# A nanobody interface with a JAB domain-containing protein

The target was a JAB domain-containing protein: MILQWGQGRLIMISTEILESISVYVSSKSDVCEAGGILVGGYRGPHIEIVSCTTPLPRDIRKRHLFDRRDPGHQSAALKAWLTSSKTETFVGEWHTHPEAYPSPSQRDLVTWHGIMNRTPATLVFLIVGWQAIWCATGHRGRLSNASTL

The starting binder was a nanobody (VHH): EVQLVESGGGVVQPGGSLRLSCAASGFTGIFGPGYWYRQAAGIERELIASITSSGRANYVDSVKGRFTISRDNSENTMYLQMNSLRAEDTGLYYCTALIFYATTPNIIMFRNYWGQGTLVTVSS

The predicted pose of the binder on its target:
Amino acid sequence: MILQWGQGRLIMISTEILESISVYVSSKSDVCEAGGILVGGYRGPHIEIVSCTTPLPRDIRKRHLFDRRDPGHQSAALKAWLTSSKTETFVGEWHTHPEAYPSPSQRDLVTWHGIMNRTPATLVFLIVGWQAIWCATGHRGRLSNASTL
Amino acid sequence: EVQLVESGGGVVQPGGSLRLSCAASGFTGIFGPGYWYRQAAGIERELIASITSSGRANYVDSVKGRFTISRDNSENTMYLQMNSLRAEDTGLYYCTALIFYATTPNIIMFRNYWGQGTLVTVSS
């Protein structure tokens, strides 16, 4: 899928990523939140997402919280960077909300602000509900809308 | 409007073959993972095969080695090749798929759509 953000800047997301993250959410009330990182590369102003991580054993998963704690997420980003000759890296994160049409919470905004303070690069943020995925870019504390072309 | 249309059902002798098609249309987005279900008379609808958007397939044991699911993403179509057909394969065959598309800024919608079914009869 190709999304546009800002002034003609693109996000390219493989269908495999969309389908792999969409399985972690259900309208059933007892499903814990899930999440992971997005891995990909920058092509000028454009962002290509090529893989993601999924929940790992040391992550904290609750009905209304996903806290990415397992070192395997960072290891996956490092491995991608090394095996790609330094062209693939951490480009964002994804997590689920127990709702059909998700939107960011205040906790999400605070967390994302912290992540954006650690890198000057533009990041992609995904929130997965059971009928929709919310998507935006973030750069230096600011979120930008993303939509299909 | 989004439609999945099955075709290729019919009457075939035991040991025969059929090829089912499922054509997806009426959307501006991505034809995601696809699935084949079958329903024999008096039985619950059964998942028999699945395929990811990249073509990775899975099967239930009762059809493994006899049935092959495939897809052509340029035609938004998936297929079920059914070989060595048996009387127990008789039933109504449904395709289903997950479709992704945007409707508003920041939102990627996704829905599971169903075809109307195509009848397969295996009889001598």

Residues are numbered sequentially along each chain, without an antibody numbering scheme. Binding was never measured, and every structure and outcome here came from computational prediction.

The site had two neighboring parts. A target helix carrying Thr15, Glu16, Leu18, Glu19 and Ser22 faced the nanobody's first two binding loops, CDR1 and CDR2, and part of the third, CDR3. Beside it lay target strands carrying Met1, Leu3 and the stretch from Ala132 to Cys135. CDR3 ran along this stretch much like an added strand, with binder Asn106, Ile108 and Phe110 making backbone hydrogen bonds to target Cys135, Ile133 and Gln131, respectively.

Each round altered the best design so far, called the working design, and was judged against it.

## CDR3 along the strands, CDR1 and CDR2 by the helix

Round 1 made the CDR3 change I107W, and the ranking stayed about level. Binder Ile107 had rested against target Trp134. Tryptophan kept that contact, reached target Tyr101 and Ala132, and hydrogen-bonded to the backbone of target Pro102. There was evidently room for a large ring, but the added contacts brought no clear advantage, so isoleucine stayed.

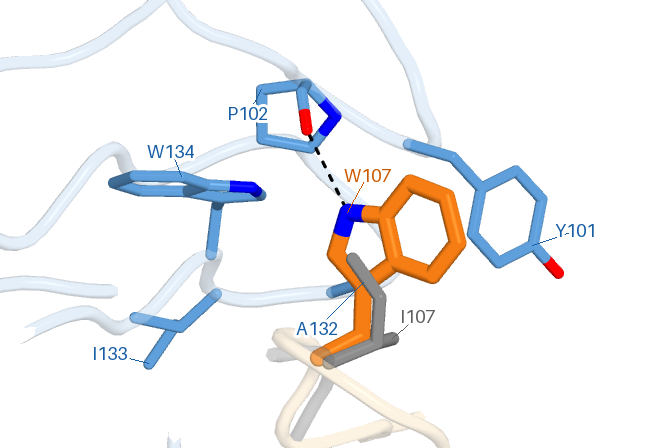
I107W is shown with the old side chain in gray, the new one in orange, and target Tyr101, Pro102, Ala132, Ile133 and Trp134 in blue. In every panel, a dashed line is a polar contact in that particular model; the text follows the consensus of the predictions, so the two can differ.

Round 2 paired S54F in CDR2 with I108L in CDR3 and ranked far lower. Binder Ser54 had hydrogen-bonded to target Glu16, while binder Ile108 had lain against target Met1 and Leu3. The variant could not be placed reliably, leaving no new contacts to interpret. Either the lost hydroxyl or the reshaped hydrophobic side chain could have been responsible, and neither change was kept.

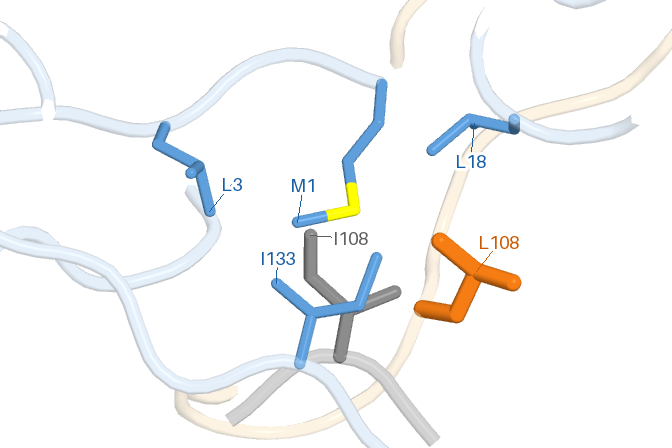
I108L is shown with target Met1, Leu3, Leu18 and Ile133.

In round 3, I30V in CDR1 gave a predicted gain. Valine, one carbon smaller and still branched next to the backbone, touched target Met1 and Thr15 just as isoleucine had. It may have fitted more comfortably, though the contacts did not explain the gain. Val30 entered the working design.

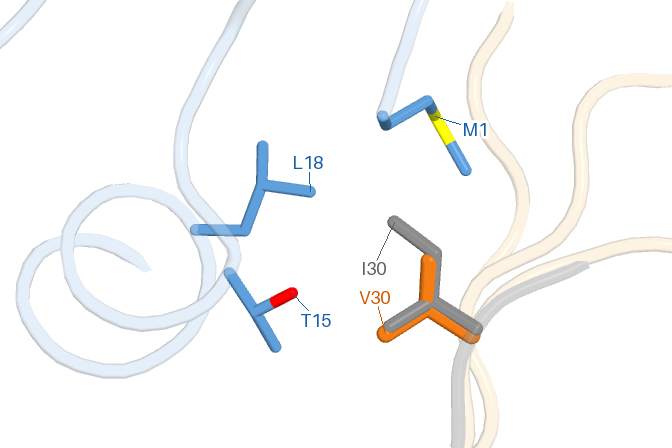
I30V appears beside target Met1, Thr15 and Leu18.

Round 4 combined F100H and I108V in CDR3, and computed binding went down sharply. Binder Phe100 had covered Leu18, Glu19 and Ser22 on the target helix, and binder Ile108 had met target Met1 and Leu3. No trustworthy arrangement emerged for the variant. A more polar ring and a shorter aliphatic side chain could each have weakened hydrophobic packing, and the pair was dropped.

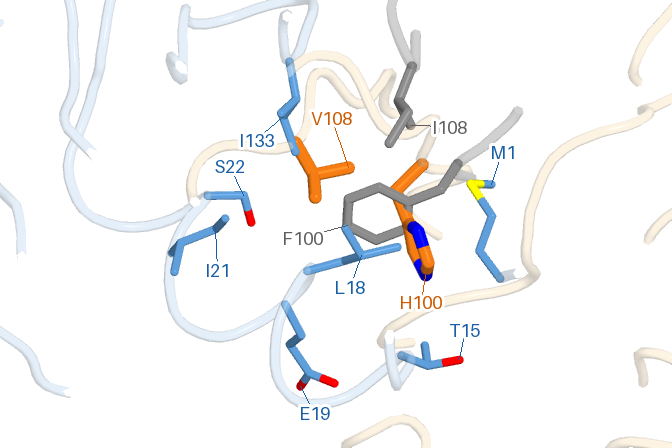
I108V and F100H are overlaid on the earlier design's pose, with target Met1, Leu18, Glu19, Ser22 and Ile133.

Round 5 tested I108L alone, which was far inferior by the score. Binder Ile108 had combined its side-chain packing with a backbone hydrogen bond to target Ile133, whereas the leucine variant had no dependable placement. These isomers differ in where they branch, so the position appeared to need a particular shape as well as hydrophobicity. The change was rejected, and because it could account for round 2 by itself, the effect of S54F remained unknown.

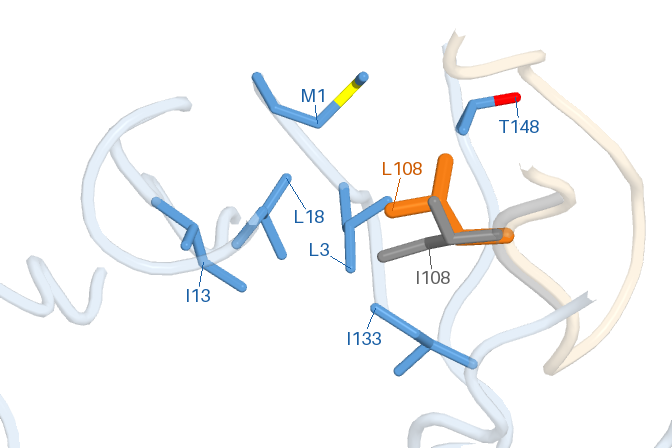
I108L is drawn among target Met1, Leu3, Ile13, Leu18, Ile133 and Thr148.

## The CDR3 turn and its flanks

Round 6 introduced P33G in CDR1 and P105S in CDR3, and the design ranked higher. Binder Pro33 had leaned on target Glu19, which glycine only grazed. Binder Pro105 had touched target Ser147, whereas serine formed a backbone-to-backbone hydrogen bond with target Thr148. Binder Thr103 also gained a hydrogen bond to that residue. Replacing proline frees the backbone and restores an amide hydrogen, which may have helped the loops settle. Both changes were carried forward, with their separate contributions unresolved.

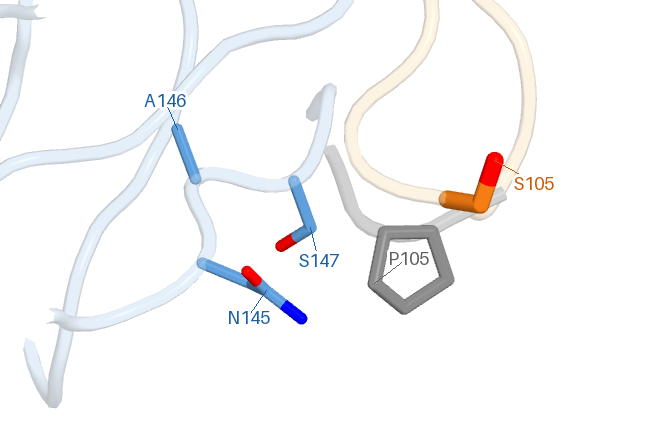
P105S is shown near target Asn145, Ala146 and Ser147.

The CDR3 changes of round 7, Y101Q and A102P, were together computed to be favorable. Binder position 101 only brushed target Met1 before and after, and binder Pro102 sat against target Thr148 as alanine had. Elsewhere, binder Phe100 reached target Ile133 and binder Asn106 gained a hydrogen bond to target Asn145, while binder Ser54 lost one to target Glu16. Proline may have stiffened a useful loop shape, although glutamine could also have contributed. Both joined the working design.

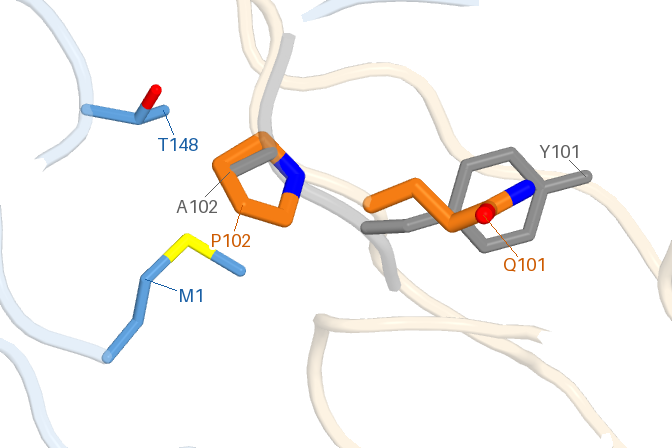
A102P and Y101Q appear with target Met1 and Thr148.

Round 8 joined I108L to M109W, for a large predicted loss. Binder Met109 had contacted target Tyr101, but tryptophan lay against target Ser22, Val25 and Gly129 through Gln131, much of the surface that binder Phe110 had originally used. Binder Leu108 lost the contacts with target Met1 and Leu3, and the backbone bonds from binder positions 106 and 108 to target Cys135 and Ile133 disappeared. CDR3 seemed to have slipped out of register. Since I108L was damaging alone, tryptophan's share was unclear, and neither was retained.

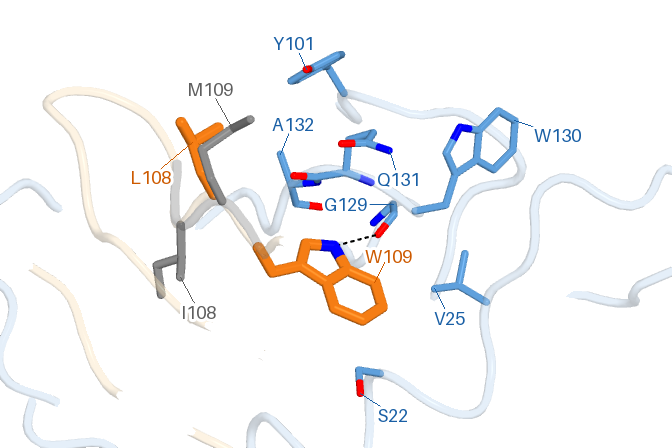
M109W and I108L are shown with target Ser22, Val25, Tyr101 and Gly129 through Ala132.

## The helix face and the rim

With S54K and F100M in round 9, the design ranked far lower. Binder Ser54 had by now only skimmed target Glu16, whereas binder Phe100 had bridged the target helix and Ile133. The variant's placement was too uncertain to show whether lysine reached the glutamate. Trading a flat ring for flexible methionine was a plausible cause, though it was not tested alone. The working design stood.

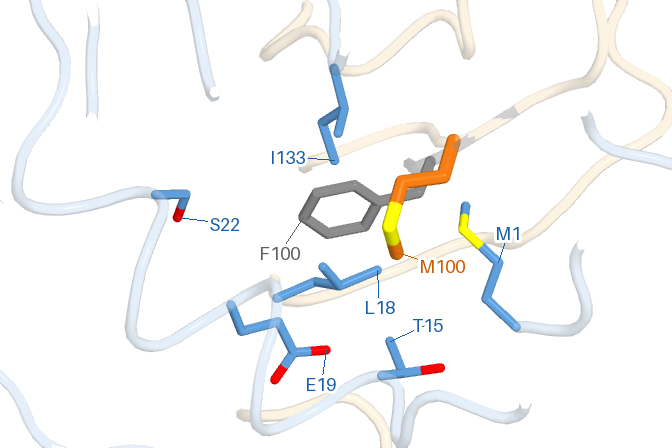
F100M is drawn with target Met1, Thr15, Leu18, Glu19, Ser22 and Ile133.

Round 10 made G29F in CDR1 and was inferior by the score. Binder Gly29 had lightly touched target Met1, and phenylalanine found no lasting partner. Other contacts vanished, including a salt bridge from binder Arg56 to target Glu16 and the packing of binder Phe100 against target Ile133. This suggested an indirect disturbance from added bulk or reduced backbone freedom, and glycine remained.

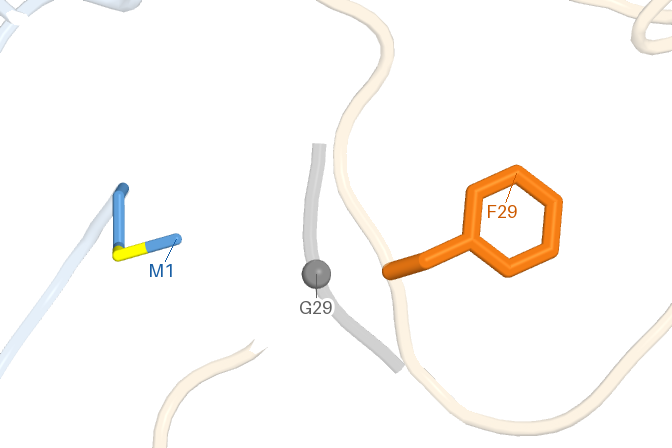
G29F appears with target Met1.

Computed binding went up in round 11, which combined F31L in CDR1 with S105P in CDR3. Binder position 31 stayed in marginal contact with target Thr15. Binder Ser105 had by then only brushed target residues 146 to 148, and the restored proline brushed Asn145 and Ala146. Binder Val30 and Pro102 gained packing against target Met1 and Leu3, respectively, perhaps outweighing the hydrogen bonds lost to target Asn145 and Thr148. Both changes were kept. Opposite swaps at position 105 had now each accompanied a gain, a reminder that a paired result cannot establish either member's value.

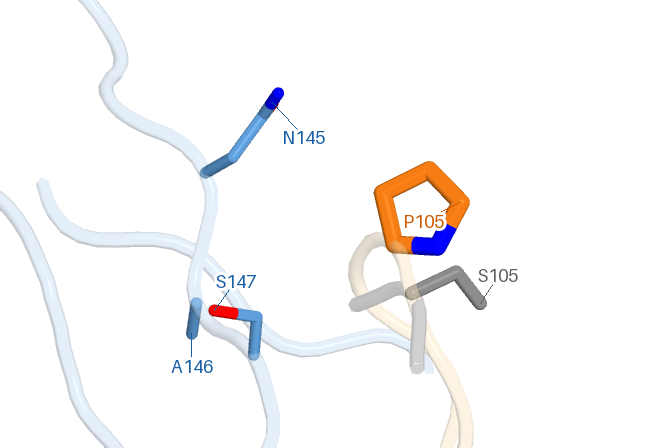
S105P is shown beside target Asn145, Ala146 and Ser147.

## CDR3 beside the target's C-terminal strands

Round 12 tried N106H, which was computed to be unfavorable. Binder Asn106 had lain against target Trp134 and Asn145, paired its backbone with target Cys135 and Ala146, and offered a side-chain hydrogen bond to the Cys135 backbone. Histidine kept only the Asn145 contact and the Cys135 backbone pairing, while binder Pro102 lost its packing against target Leu3 and Thr148. The bulkier ring may have displaced the loop, and it was not adopted.

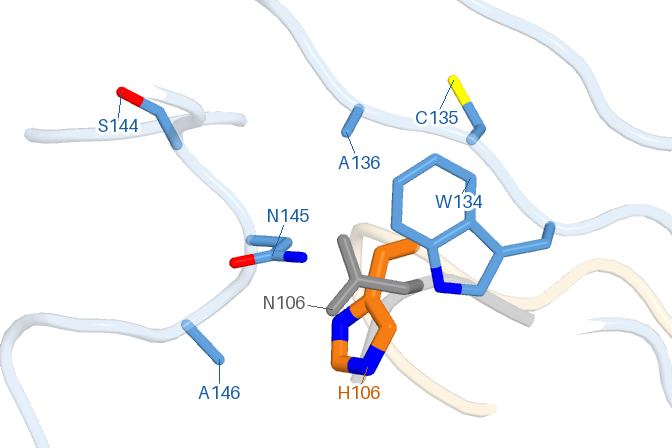
N106H is drawn with target Trp134 through Ala136 and Ser144 through Ala146.

In round 13, the CDR3 changes L98S and T103Q brought a large predicted loss. Serine gave up binder Leu98's faint contact with target Ser22, and glutamine grazed target Thr148 as threonine had. Binder Pro102 lost target Leu3, and binder Asn106 lost its side-chain bond to target Cys135. These modest differences did not explain so large a drop. One of the original residues may have supported the loop's own shape, and both stayed.

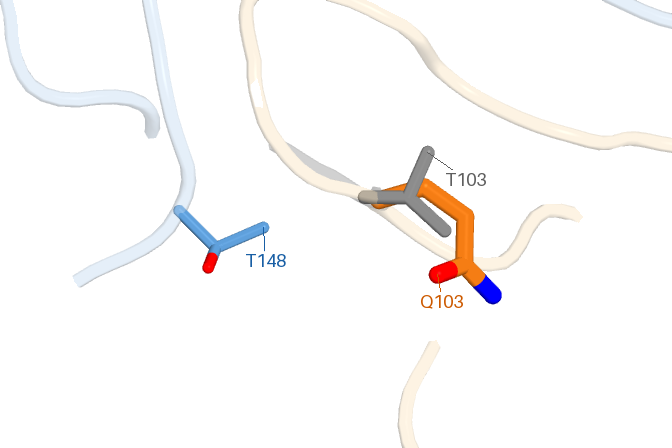
T103Q appears next to target Thr148.

Round 14, with T103N and I107T, ranked lower. Binder position 103 again scarcely reached target Thr148. Binder Thr107 lost isoleucine's packing against target Trp134 and made only glancing contacts, while binder Phe100 and Pro102 lost target Ile133 and Leu3, respectively. A small polar side chain probably covered the target's indole ring less well than isoleucine or tryptophan, though T103N may have contributed. The pair was set aside.

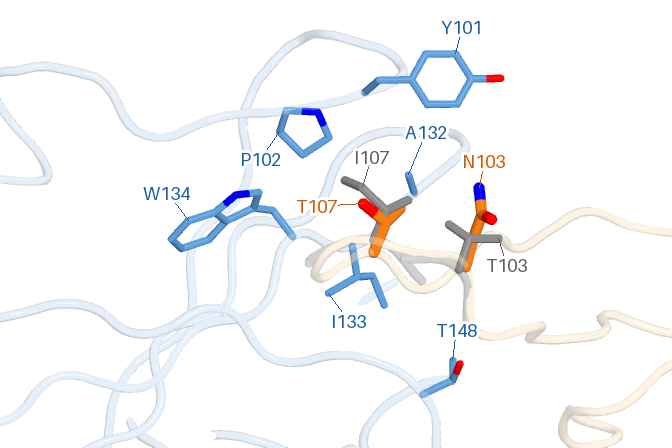
I107T and T103N are shown with target Tyr101, Pro102, Ala132, Ile133, Trp134 and Thr148.

## CDR2 at the glutamates and CDR3 at the strand edge

Round 15 combined S53K in CDR2 with T104Q in CDR3, and computed binding went down. Binder Ser53 had hydrogen-bonded to target Glu19 through both backbone and side chain. Lysine kept only the contact with target Thr15 and formed no salt bridge, despite the nearby glutamates. Binder position 104 had no consistent partner in either form. The lost bonds, or reduced packing by binder Phe100, may have explained the decline, and neither change was kept.

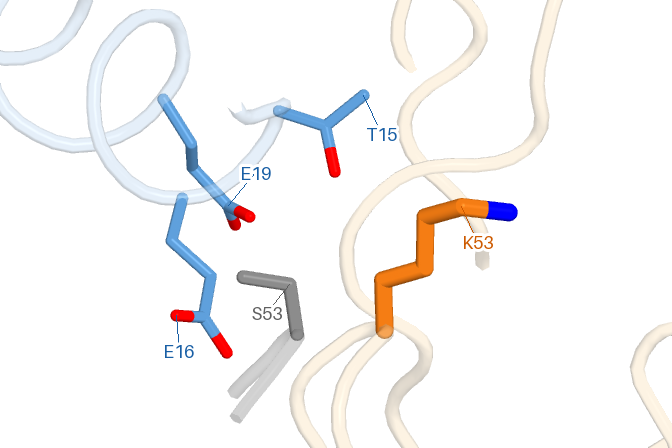
S53K is drawn beside target Thr15, Glu16 and Glu19.

F100Y and N106I, tested in round 16, were together far inferior by the score. Tyrosine added a hydroxyl to the ring that had sat between the target helix and Ile133. Isoleucine put a branched hydrocarbon where an amide had bonded to target Cys135. Either could have crowded the interface, but the modelled complex was too uncertain to tell, and both were discarded.

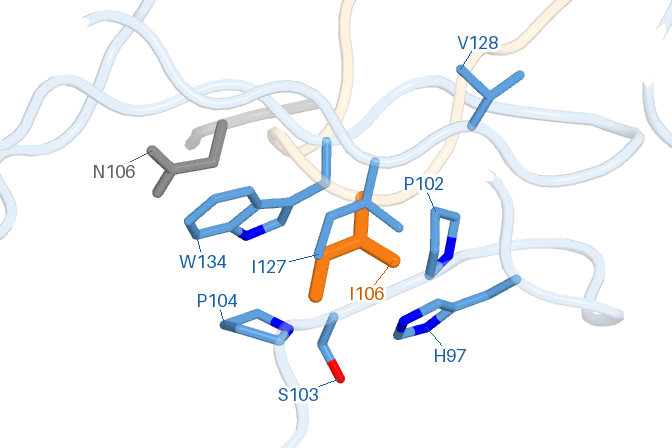
N106I is overlaid on the earlier design's pose, with target His97, Pro102, Ser103, Pro104, Ile127, Val128 and Trp134.

Round 17 paired T52R in CDR2 with N106G and left computed binding essentially unchanged. Arginine, like threonine, only brushed target Glu19. Binder Gly106 lost asparagine's side-chain contacts but preserved the backbone bonds to target Cys135 and Ala146. Unless arginine masked a loss, this suggested that backbone pairing mattered most here, and that histidine's trouble had been its bulk. The working design was retained.

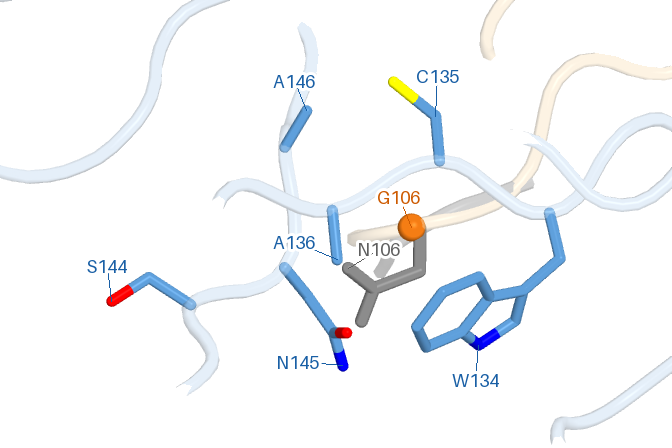
N106G appears with target Trp134, Cys135, Asn145 and Ala146.

Round 18 made S53Y, which ranked about the same. Tyrosine lost serine's side-chain hydrogen bond to target Glu19, yet kept the backbone bond and the packing against target Thr15. The lysine variant had lost that backbone bond too, hinting that it mattered more than side-chain size. Serine stayed.

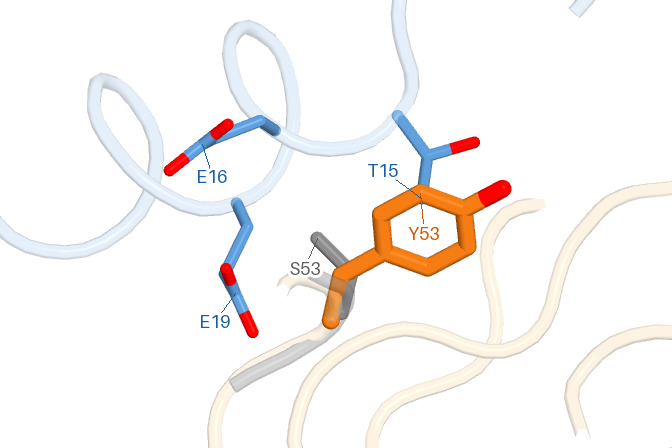
S53Y is shown with target Thr15, Glu16 and Glu19.

## The interface as a whole

The best design overall came from round 11: EVQLVESGGGVVQPGGSLRLSCAASGFTGVLGGGYWYRQAAGIERELIASITSSGRANYVDSVKGRFTISRDNSENTMYLQMNSLRAEDTGLYYCTALIFQPTTPNIIMFRNYWGQGTLVTVSS

It ranked far higher than the start and had a confidently predicted interface. Its net changes were I30V, F31L, P33G, Y101Q and A102P, since position 105 had returned to proline.

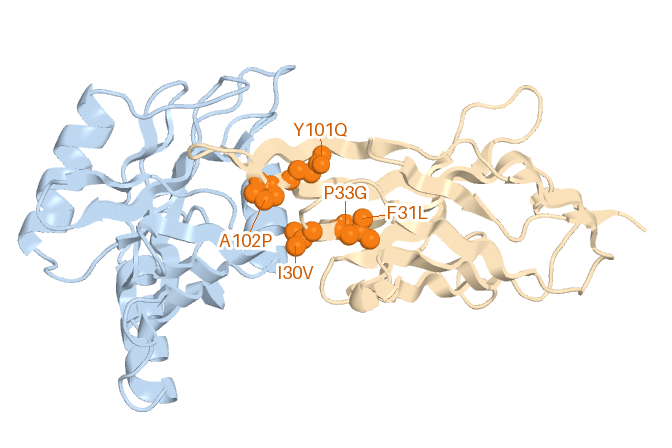
The final complex is shown with the target in pale blue, the binder in pale orange, and side chains that differ from the start as orange spheres.

The predictions favored a binder whose CDR3 stayed in register, with backbone bonds from positions 106, 108 and 110 to target Cys135, Ile133 and Gln131. The clearest side-chain preference was for isoleucine at binder position 108, against target Met1 and Leu3. Binder Phe100 and Phe110 spread aromatic rings between the target's helix and strand, although Phe100 was only replaced in paired changes and Phe110 was never varied.

Around this core, the predictions favored a sizeable hydrophobic residue at binder position 107, a compact one at 106, valine at 30, and a residue at 53 that preserved the backbone bond to target Glu19. Binder Pro102, introduced alongside Gln101, covered target Met1, Leu3 and Thr148. The predictions argued against leucine at 108, histidine at 106 and phenylalanine at 29, and less directly against replacing Phe100 or changing Leu98 and Thr103 together. Preserving loop shape and backbone pairing appeared to count for more than adding contacts.